# Nanobody edits against a UspA domain-containing protein

Target, a UspA domain-containing protein from *Liquorilactobacillus vini*: MMKENQPPQLLVCLSNSASNRQTLRLAADLAAGRQAKLSGIYISQSSTLVNDPGLLANFRLAEDLGMKITILYGTDRVHLLSEYAKQKKITTLIYERGYLKG

Starting nanobody, numbered sequentially along the chain: QVQLVESGGGLVQAGGSLRLACIASGRTEGLYEMAWFRQAPGKEREFVAAINWIIDRTYYGESVKGRFTISRDNAKNTVYLQMNRLKPEDTAVYFCAARKDFGPGYRDEGEYDFWGQGTQVTVSS

Structure prediction before any mutation:
Amino acid sequence: MMKENQPPQLLVCLSNSASNRQTLRLAADLAAGRQAKLSGIYISQSSTLVNDPGLLANFRLAEDLGMKITILYGTDRVHLLSEYAKQKKITTLIYERGYLKG
Amino acid sequence: QVQLVESGGGLVQAGGSLRLACIASGRTEGLYEMAWFRQAPGKEREFVAAINWIIDRTYYGESVKGRFTISRDNAKNTVYLQMNRLKPEDTAVYFCAARKDFGPGYRDEGEYDFWGQGTQVTVSS
Repeated sequence: MMKENQPPQLLVCLSNSASNRQTLRLAADLAAGRQAKLSGIYISQSSTLVNDPGLLANFRLAEDLGMKITILYGTDRVHLLSEYAKQKKITTLIYERGYLKG
Repeated sequence: QVQLVESGGGLVQAGGSLRLACIASGRTEGLYEMAWFRQAPGKEREFVAAINWIIDRTYYGESVKGRFTISRDNAKNTVYLQMNRLKPEDTAVYFCAARKDFGPGYRDEGEYDFWGQGTQVTVSS
């Protein structure tokens, strides 16, 4: 049995909301159970990242949970996320309710 | 592209101090983590320290913990490495590195996309 293996690739969408913390913890539990690689993404509509205490707290939690975090910039969240997921061969996308609504 | 330029290297006696600087220029938007690595002759490149200024965290290799301090000047896109109580074992070329993601993997040279040319530090006994 010879396969070109990569571990499952879980990607968690980050936001500045307090509810994102539960999503981050659930994703870490799922990744541990699947022995998956876990990463996080934040898509900013601003060309610079503003000082947002809620967002920074979620970034810190994500790092504590073992997530490498990528920040992308642009207004078309769904497009950016889709292209990134294809490029990184993401097998599972994890996000809180409402994240994809514009 | 991001360009990184190190300075502050030189010859110093054991027990002395040096302060290295790394100035980032070019397309620096989206840089949130930078690191120092070092390479002694005949050895693999070794993680020294990293700083993440979006979440305000610093990290150190075990051999330098307590002696080296990494810091950043936000106004100048400059990261510093203050090296105190230098030992002959600290002799190496010191490289500045930067990445546009952050988090786990800060110790892994393969995670860094941008590198300086290096600055020589020589510690004599």

All structures and binding effects here are a computer model's estimates, and none has been measured.

## Asp101Tyr/Glu111Tyr

Asp101Tyr/Glu111Tyr is predicted to weaken binding relative to the template, the best design so far, which here is the starting nanobody. Both CDR3 acids form salt bridges with the target's Lys68. Tyr101 still rests against that lysine, but Tyr111 has no steady partner, and the binder's Phe102 loses the target's Ile71. Giving up the charge pairing probably hurts, and neither edit is kept.

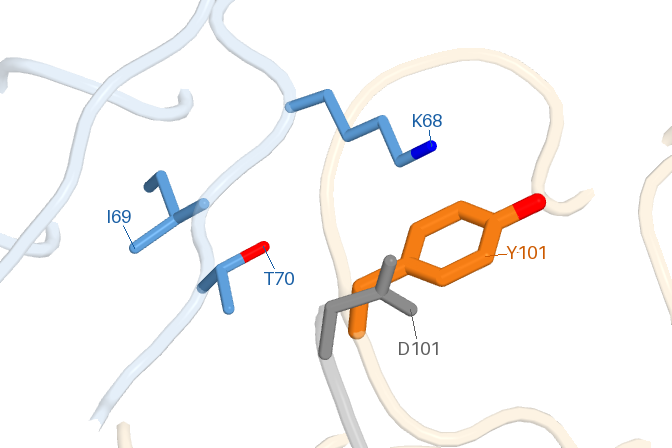
Asp101Tyr near target Lys68, Ile69 and Thr70, with the old side chain gray, the new one orange and target residues blue. Only one of the repeated predictions is pictured each time, with dashes for its possible hydrogen bonds; some don't hold up in repeat predictions, and the text doesn't count them.

## Phe102Pro/Glu111Asp

With Phe102Pro/Glu111Asp, predicted binding is far weaker, and no reliable complex emerges. In the template, Phe102 of CDR3 lies against the target's Phe59, Ile69 and Ile71 and hydrogen-bonds to Ile69, backbone to backbone. Proline lacks both the aromatic ring and a backbone NH, while the shorter Asp111 may not reach the target's Lys68.

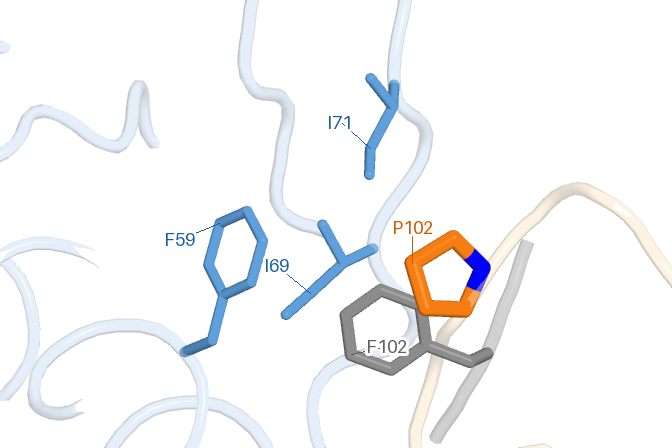
Phe102Pro with target Phe59, Ile69 and Ile71.

## Tyr32Ile/Phe102Val

Tyr32Ile/Phe102Val gives weaker predicted binding. In CDR1, Tyr32 contacts the target's Leu49 and Ile71 and hydrogen-bonds to its Tyr73, whereas Ile32 retains only Ile71. Val102 keeps the backbone bond and packing with target Ile69 but loses Phe59 and Ile71. The smaller side chains probably cover this hydrophobic patch less well, although the binder's Ile54 picks up Ile71.

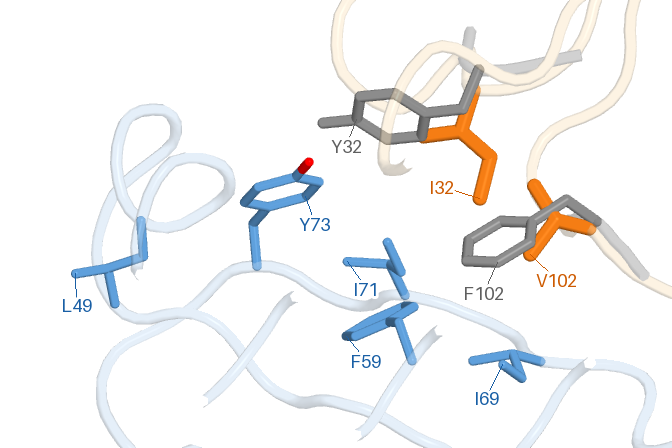
Tyr32Ile/Phe102Val with target Leu49, Phe59, Ile69, Ile71 and Tyr73.

## Tyr32Asp/Asp101Met

Predicted binding falls sharply with Tyr32Asp/Asp101Met, and the model cannot place the binder with confidence. Asp32 brings a charge where tyrosine met the target's hydrophobic Leu49 and Ile71, and Met101 cannot form a salt bridge with its Lys68. Either change could be costly.

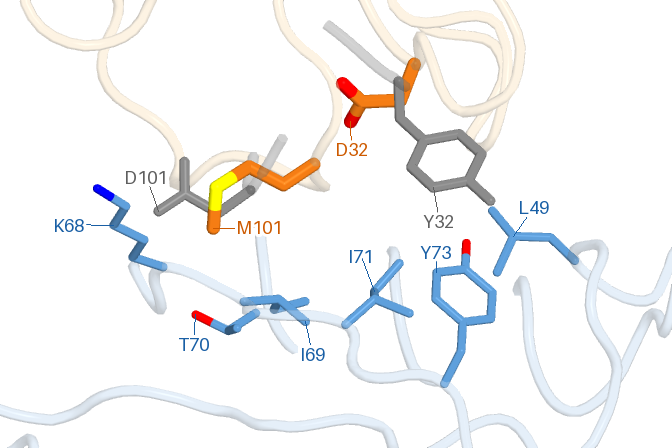
Tyr32Asp/Asp101Met with target Leu49, Lys68, Ile71 and Tyr73.

## Tyr32Asn/Glu33Ala

Tyr32Asn/Glu33Ala is predicted to strengthen binding. Asn32 only grazes the target's Ile71, so the tyrosine's contacts are evidently dispensable here. Ala33 has no steady partner, but it removes a negative charge from beside the target's Glu63, and the binder's Tyr106 now packs against that glutamate and hydrogen-bonds to it. Relief of repulsion is a plausible cause, though the edits cannot be separated. This mutant becomes the template.

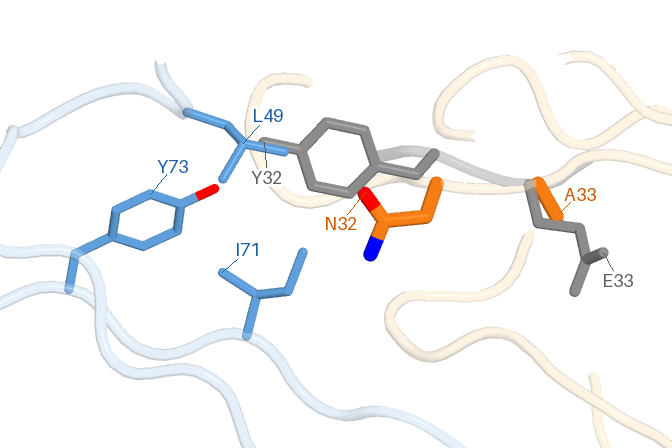
Tyr32Asn/Glu33Ala with target Leu49, Ile71 and Tyr73.

## Asp101Thr/Arg107Ser

Predicted binding is stronger with Asp101Thr/Arg107Ser. In the current template, Asp101 has lost its salt bridge and merely brushes the target's strand at Lys68, Ile69 and Thr70. Thr101 packs against Lys68, perhaps because a compact, branched side chain suits the lysine's hydrocarbon stem. Position 107, also in CDR3, has no steady contact before or after, so its share is unclear. Both edits enter the template.

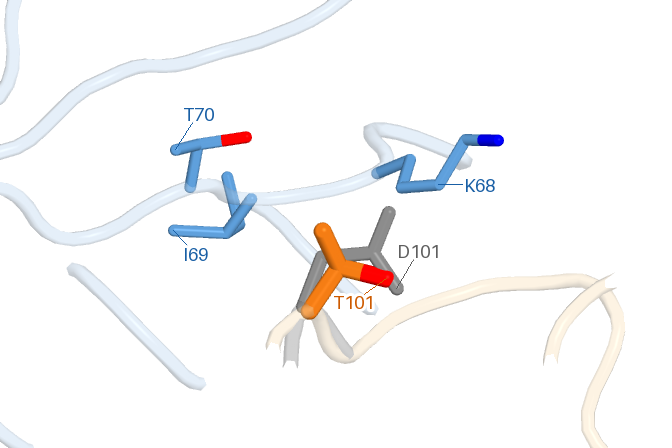
Asp101Thr beside target Lys68, Ile69 and Thr70.

## Phe102Ile/Gly103Asn

Phe102Ile/Gly103Asn is predicted to weaken binding greatly and yields no trustworthy pose. Isoleucine is hydrophobic but may not span the target's Phe59, Ile69 and Ile71 as the ring does. Gly103 hydrogen-bonds through its backbone to target Glu63, and adding a side chain could disturb that part of CDR3.

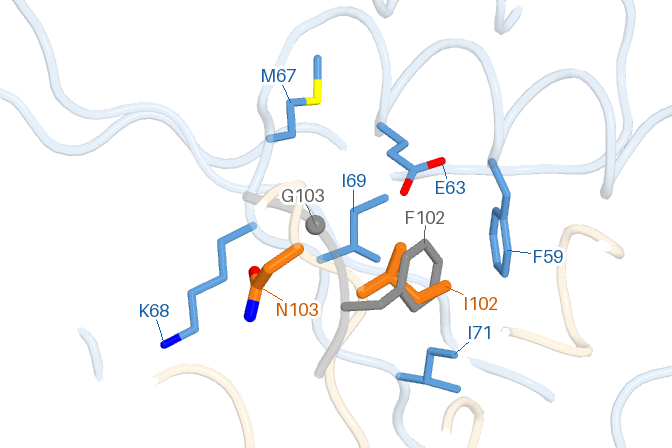
Phe102Ile/Gly103Asn with target Phe59, Glu63, Ile69 and Ile71.

## Asp56Asn/Tyr59Phe

The CDR2 pair Asp56Asn/Tyr59Phe makes predicted binding much weaker. Position 56 only skims the target's Arg60 either way, although asparagine gives up a complementary charge. Removing the hydroxyl of the binder's Tyr59 ends its hydrogen bond to target Glu63. The binder's Arg99 gains a salt bridge there, but its Ile54, Ile55 and Pro104 lose packing on target Phe59, Glu63 and Met67, respectively. Small polar changes seem able to unsettle the wider interface.

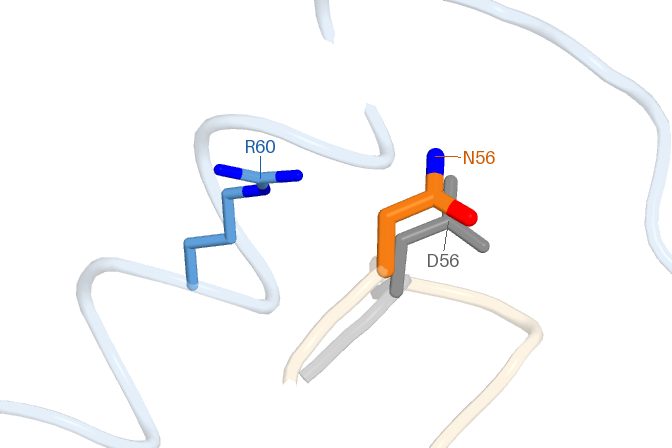
Asp56Asn beside target Arg60.

## Met34Ser/Gly105Thr

Met34Ser/Gly105Thr leads to stronger predicted binding. Neither position, in CDR1 and CDR3 respectively, holds a steady target contact before or after. Elsewhere, the binder's Ile54 gains target Ile71 and its Pro104 gains Lys68, while its Ile55 loses a backbone bond to Arg60 and packing on Glu63. The loops may settle differently, but the contacts do not clearly explain the gain. The template takes on both edits.

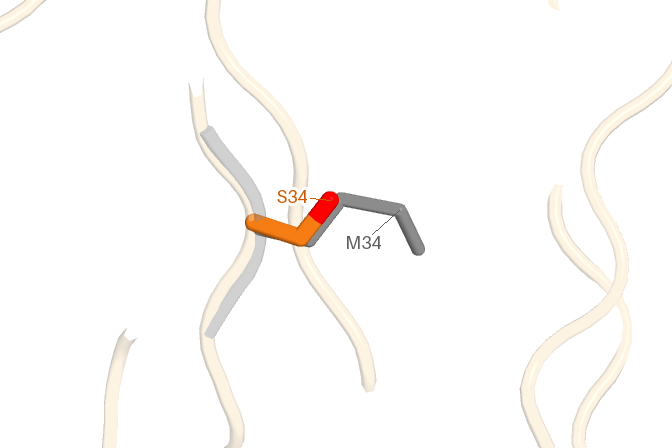
Met34Ser, with no target residue close enough to be drawn.

## Phe102Tyr/Glu111Ile

For Phe102Tyr/Glu111Ile, predicted binding is much weaker and the complex is uncertain. Phe102 now packs on the target's Phe59 and Ile69, and tyrosine adds a polar hydroxyl to that ring. Ile111 cannot replace the glutamate's salt bridge with target Lys68, a loss that may matter more with Asp101 gone.

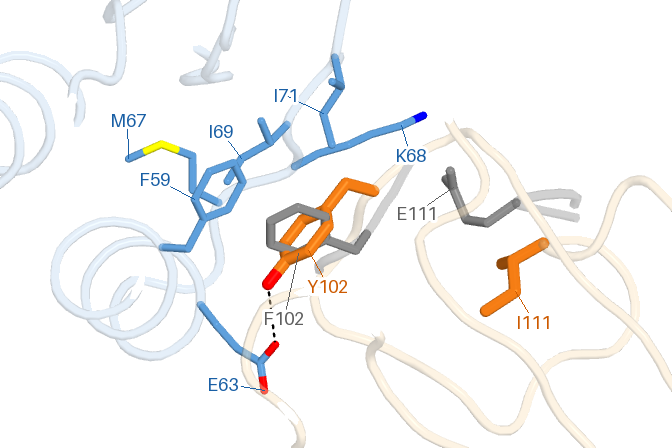
Phe102Tyr/Glu111Ile with target Phe59, Lys68 and Ile69.

## Gly103Arg/Pro104Thr

Gly103Arg/Pro104Thr brings a large drop in predicted binding, with no dependable pose. Gly103 lightly touches the target's Glu63, Met67 and Lys68, while Pro104 sits against its Gly66–Met67 loop and Lys68. Arginine adds bulk and positive charge near that lysine, and threonine lacks proline's rigidity, so the pair probably disrupts the shape of CDR3.

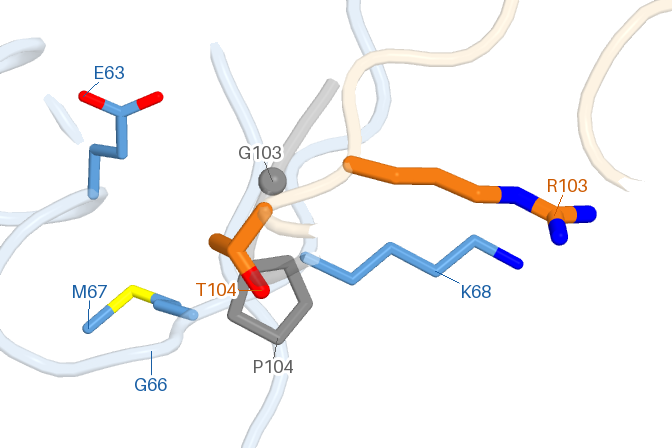
Gly103Arg/Pro104Thr with target Glu63, Gly66, Met67 and Lys68.

## Asn52Arg/Ile54Leu

Asn52Arg/Ile54Leu is expected to weaken binding severely, and the binder's placement becomes unreliable. In CDR2, Asn52 hydrogen-bonds to the target's Glu63, and Ile54 fits against its Phe59 and Ile71. Arginine complements glutamate in charge but may be too long for this spot, and leucine's different branching could spoil the hydrophobic fit.

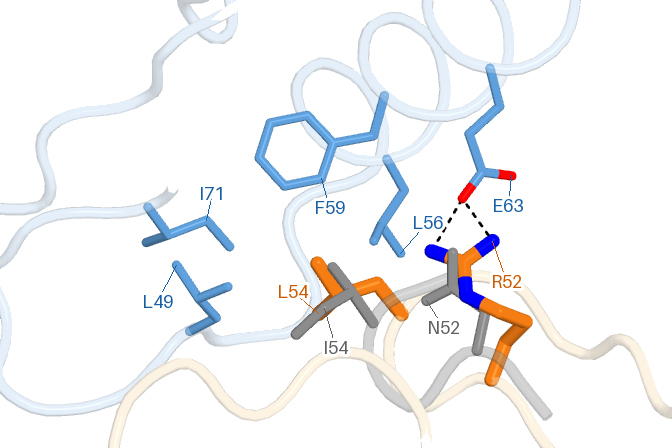
Asn52Arg/Ile54Leu with target Phe59, Glu63 and Ile71.

## Arg57His/Gly103Asp

Predicted binding is far weaker with Arg57His/Gly103Asp. Arg57 in CDR2 forms salt bridges with Glu63 and Asp64 on the target's helix and packs against its Arg60 despite their like charges. The shorter, mostly neutral His57 makes only a hydrogen bond to Glu63. Asp103 pairs with target Lys68, but the binder's Glu111 loses that partner, and its Asn52 loses Glu63. The new salt bridge thus seems to displace an existing one.

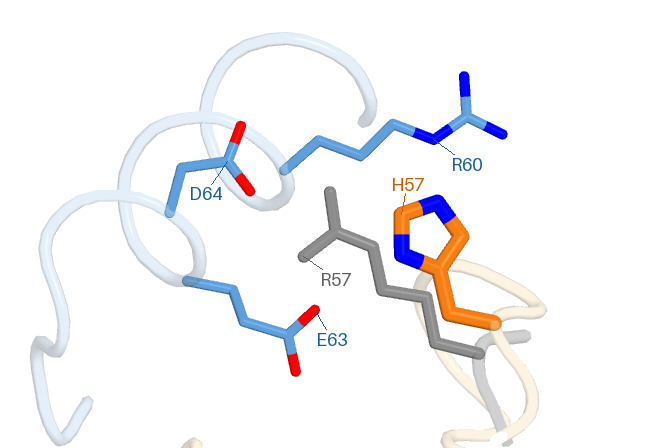
Arg57His with target Arg60, Glu63 and Asp64.

## Tyr106Leu/Glu111Arg

Tyr106Leu/Glu111Arg greatly weakens predicted binding and leaves the pose in doubt. Leucine cannot supply the hydrogen bond that Tyr106 in CDR3 makes to the target's Glu63. Arg111 puts a positive charge where glutamate paired with target Lys68, likely turning attraction into repulsion.

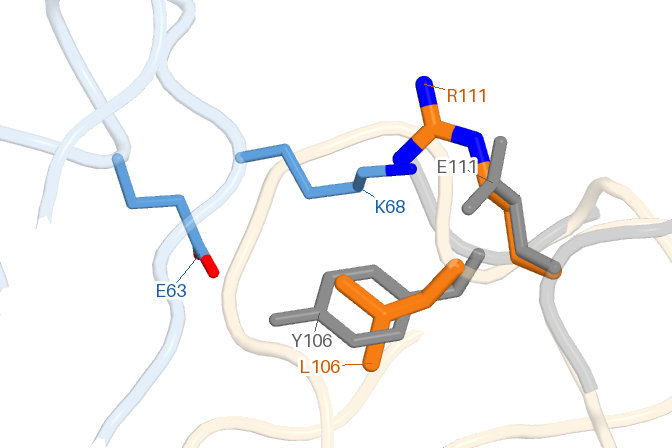
Tyr106Leu/Glu111Arg laid onto the template's pose, with target Glu63 and Lys68.

## Phe102Lys/Gly103Tyr

With Phe102Lys/Gly103Tyr, predicted binding drops steeply and no convincing complex forms. Lysine brings a charge to the target's hydrophobic Phe59 and Ile69. Tyrosine needs room where glycine lies close to target Glu63, Met67 and Lys68, so crowding may add to the problem.

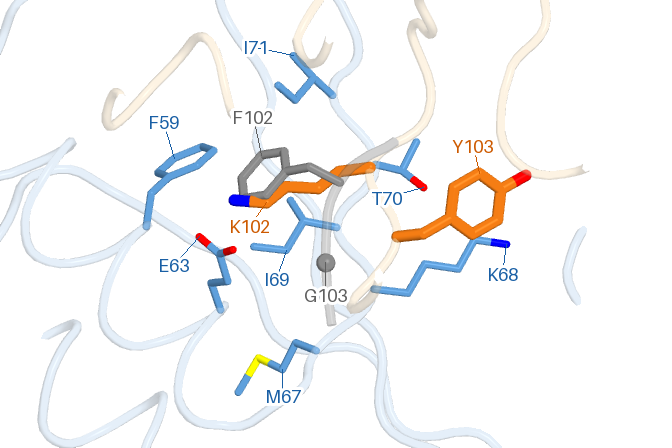
Phe102Lys/Gly103Tyr with target Phe59, Glu63, Met67, Lys68 and Ile69.

## Ile55Met/Tyr106His

Ile55Met/Tyr106His is predicted to weaken binding substantially. Met55 in CDR2 preserves isoleucine's packing on the target's Phe59 and Arg60. His106, however, loses tyrosine's hydrogen bond and packing with target Glu63, and the binder's Pro104 slips off Lys68. The contacts point toward the shorter ring at 106, although methionine's flexibility may also carry a cost.

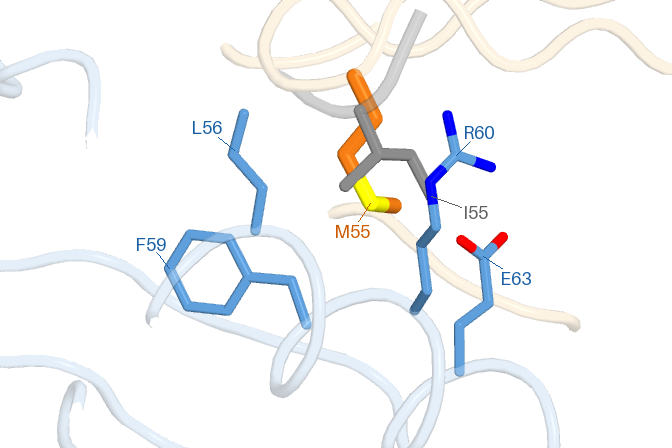
Ile55Met with target Leu56, Phe59, Arg60 and Glu63.

## Phe102Tyr/Glu111Asp

Phe102Tyr/Glu111Asp gives far weaker predicted binding. Tyr102 retains phenylalanine's contacts, adds packing on the target's Glu63 and hydrogen-bonds to the backbone of its Phe59, so the ring can be accommodated. Asp111, however, loses the salt bridge to target Lys68, and the binder's Ile54 leaves Ile71. This suggests that reach matters as well as charge at 111, though tyrosine may share the responsibility.

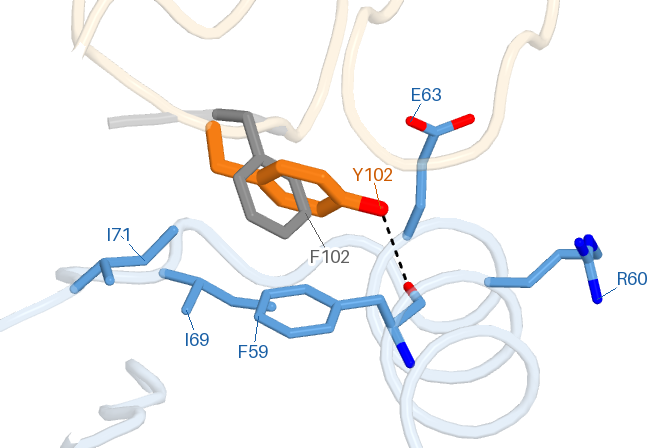
Phe102Tyr with target Phe59, Arg60, Glu63, Ile69 and Ile71.

## What this target wants from a binder

The best design carries Tyr32Asn/Glu33Ala/Met34Ser/Asp101Thr/Gly105Thr/Arg107Ser. Its modelled interface is confident, and its predicted binding is far stronger than the starting nanobody's.

Final sequence: QVQLVESGGGLVQAGGSLRLACIASGRTEGLNASAWFRQAPGKEREFVAAINWIIDRTYYGESVKGRFTISRDNAKNTVYLQMNRLKPEDTAVYFCAARKTFGPTYSDEGEYDFWGQGTQVTVSS

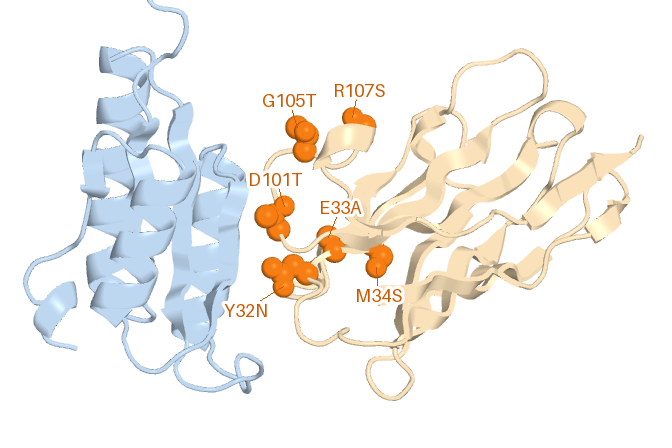
The final complex, with the target pale blue, the binder pale orange and side chains that differ from the start as orange spheres.

The predictions favor hydrophobic cover for the target's Phe59, Ile69 and Ile71, supplied by the binder's Ile54, Ile55 and Phe102, with the backbone of 102 bonded to the target's strand. Around the target's Glu63 they favor hydrogen-bond donors, namely the binder's Asn52, Tyr59 and Tyr106, with Arg57 pairing with both Glu63 and Asp64. A small neutral residue at binder position 33 appears preferable to an acid.

At the target's Lys68, the favored arrangement is a full-length glutamate at binder position 111 and a compact threonine at 101. The binder's Gly103 and Pro104 lay CDR3 against the adjoining target loop.

The changes to avoid, on these predictions, are replacing Phe102, adding a side chain at 103, shortening, neutralizing or reversing Glu111, and trimming the donors around the target's Glu63. Because every mutant combines edits, these preferences are inferences from pairs, and none isolates a single residue's effect.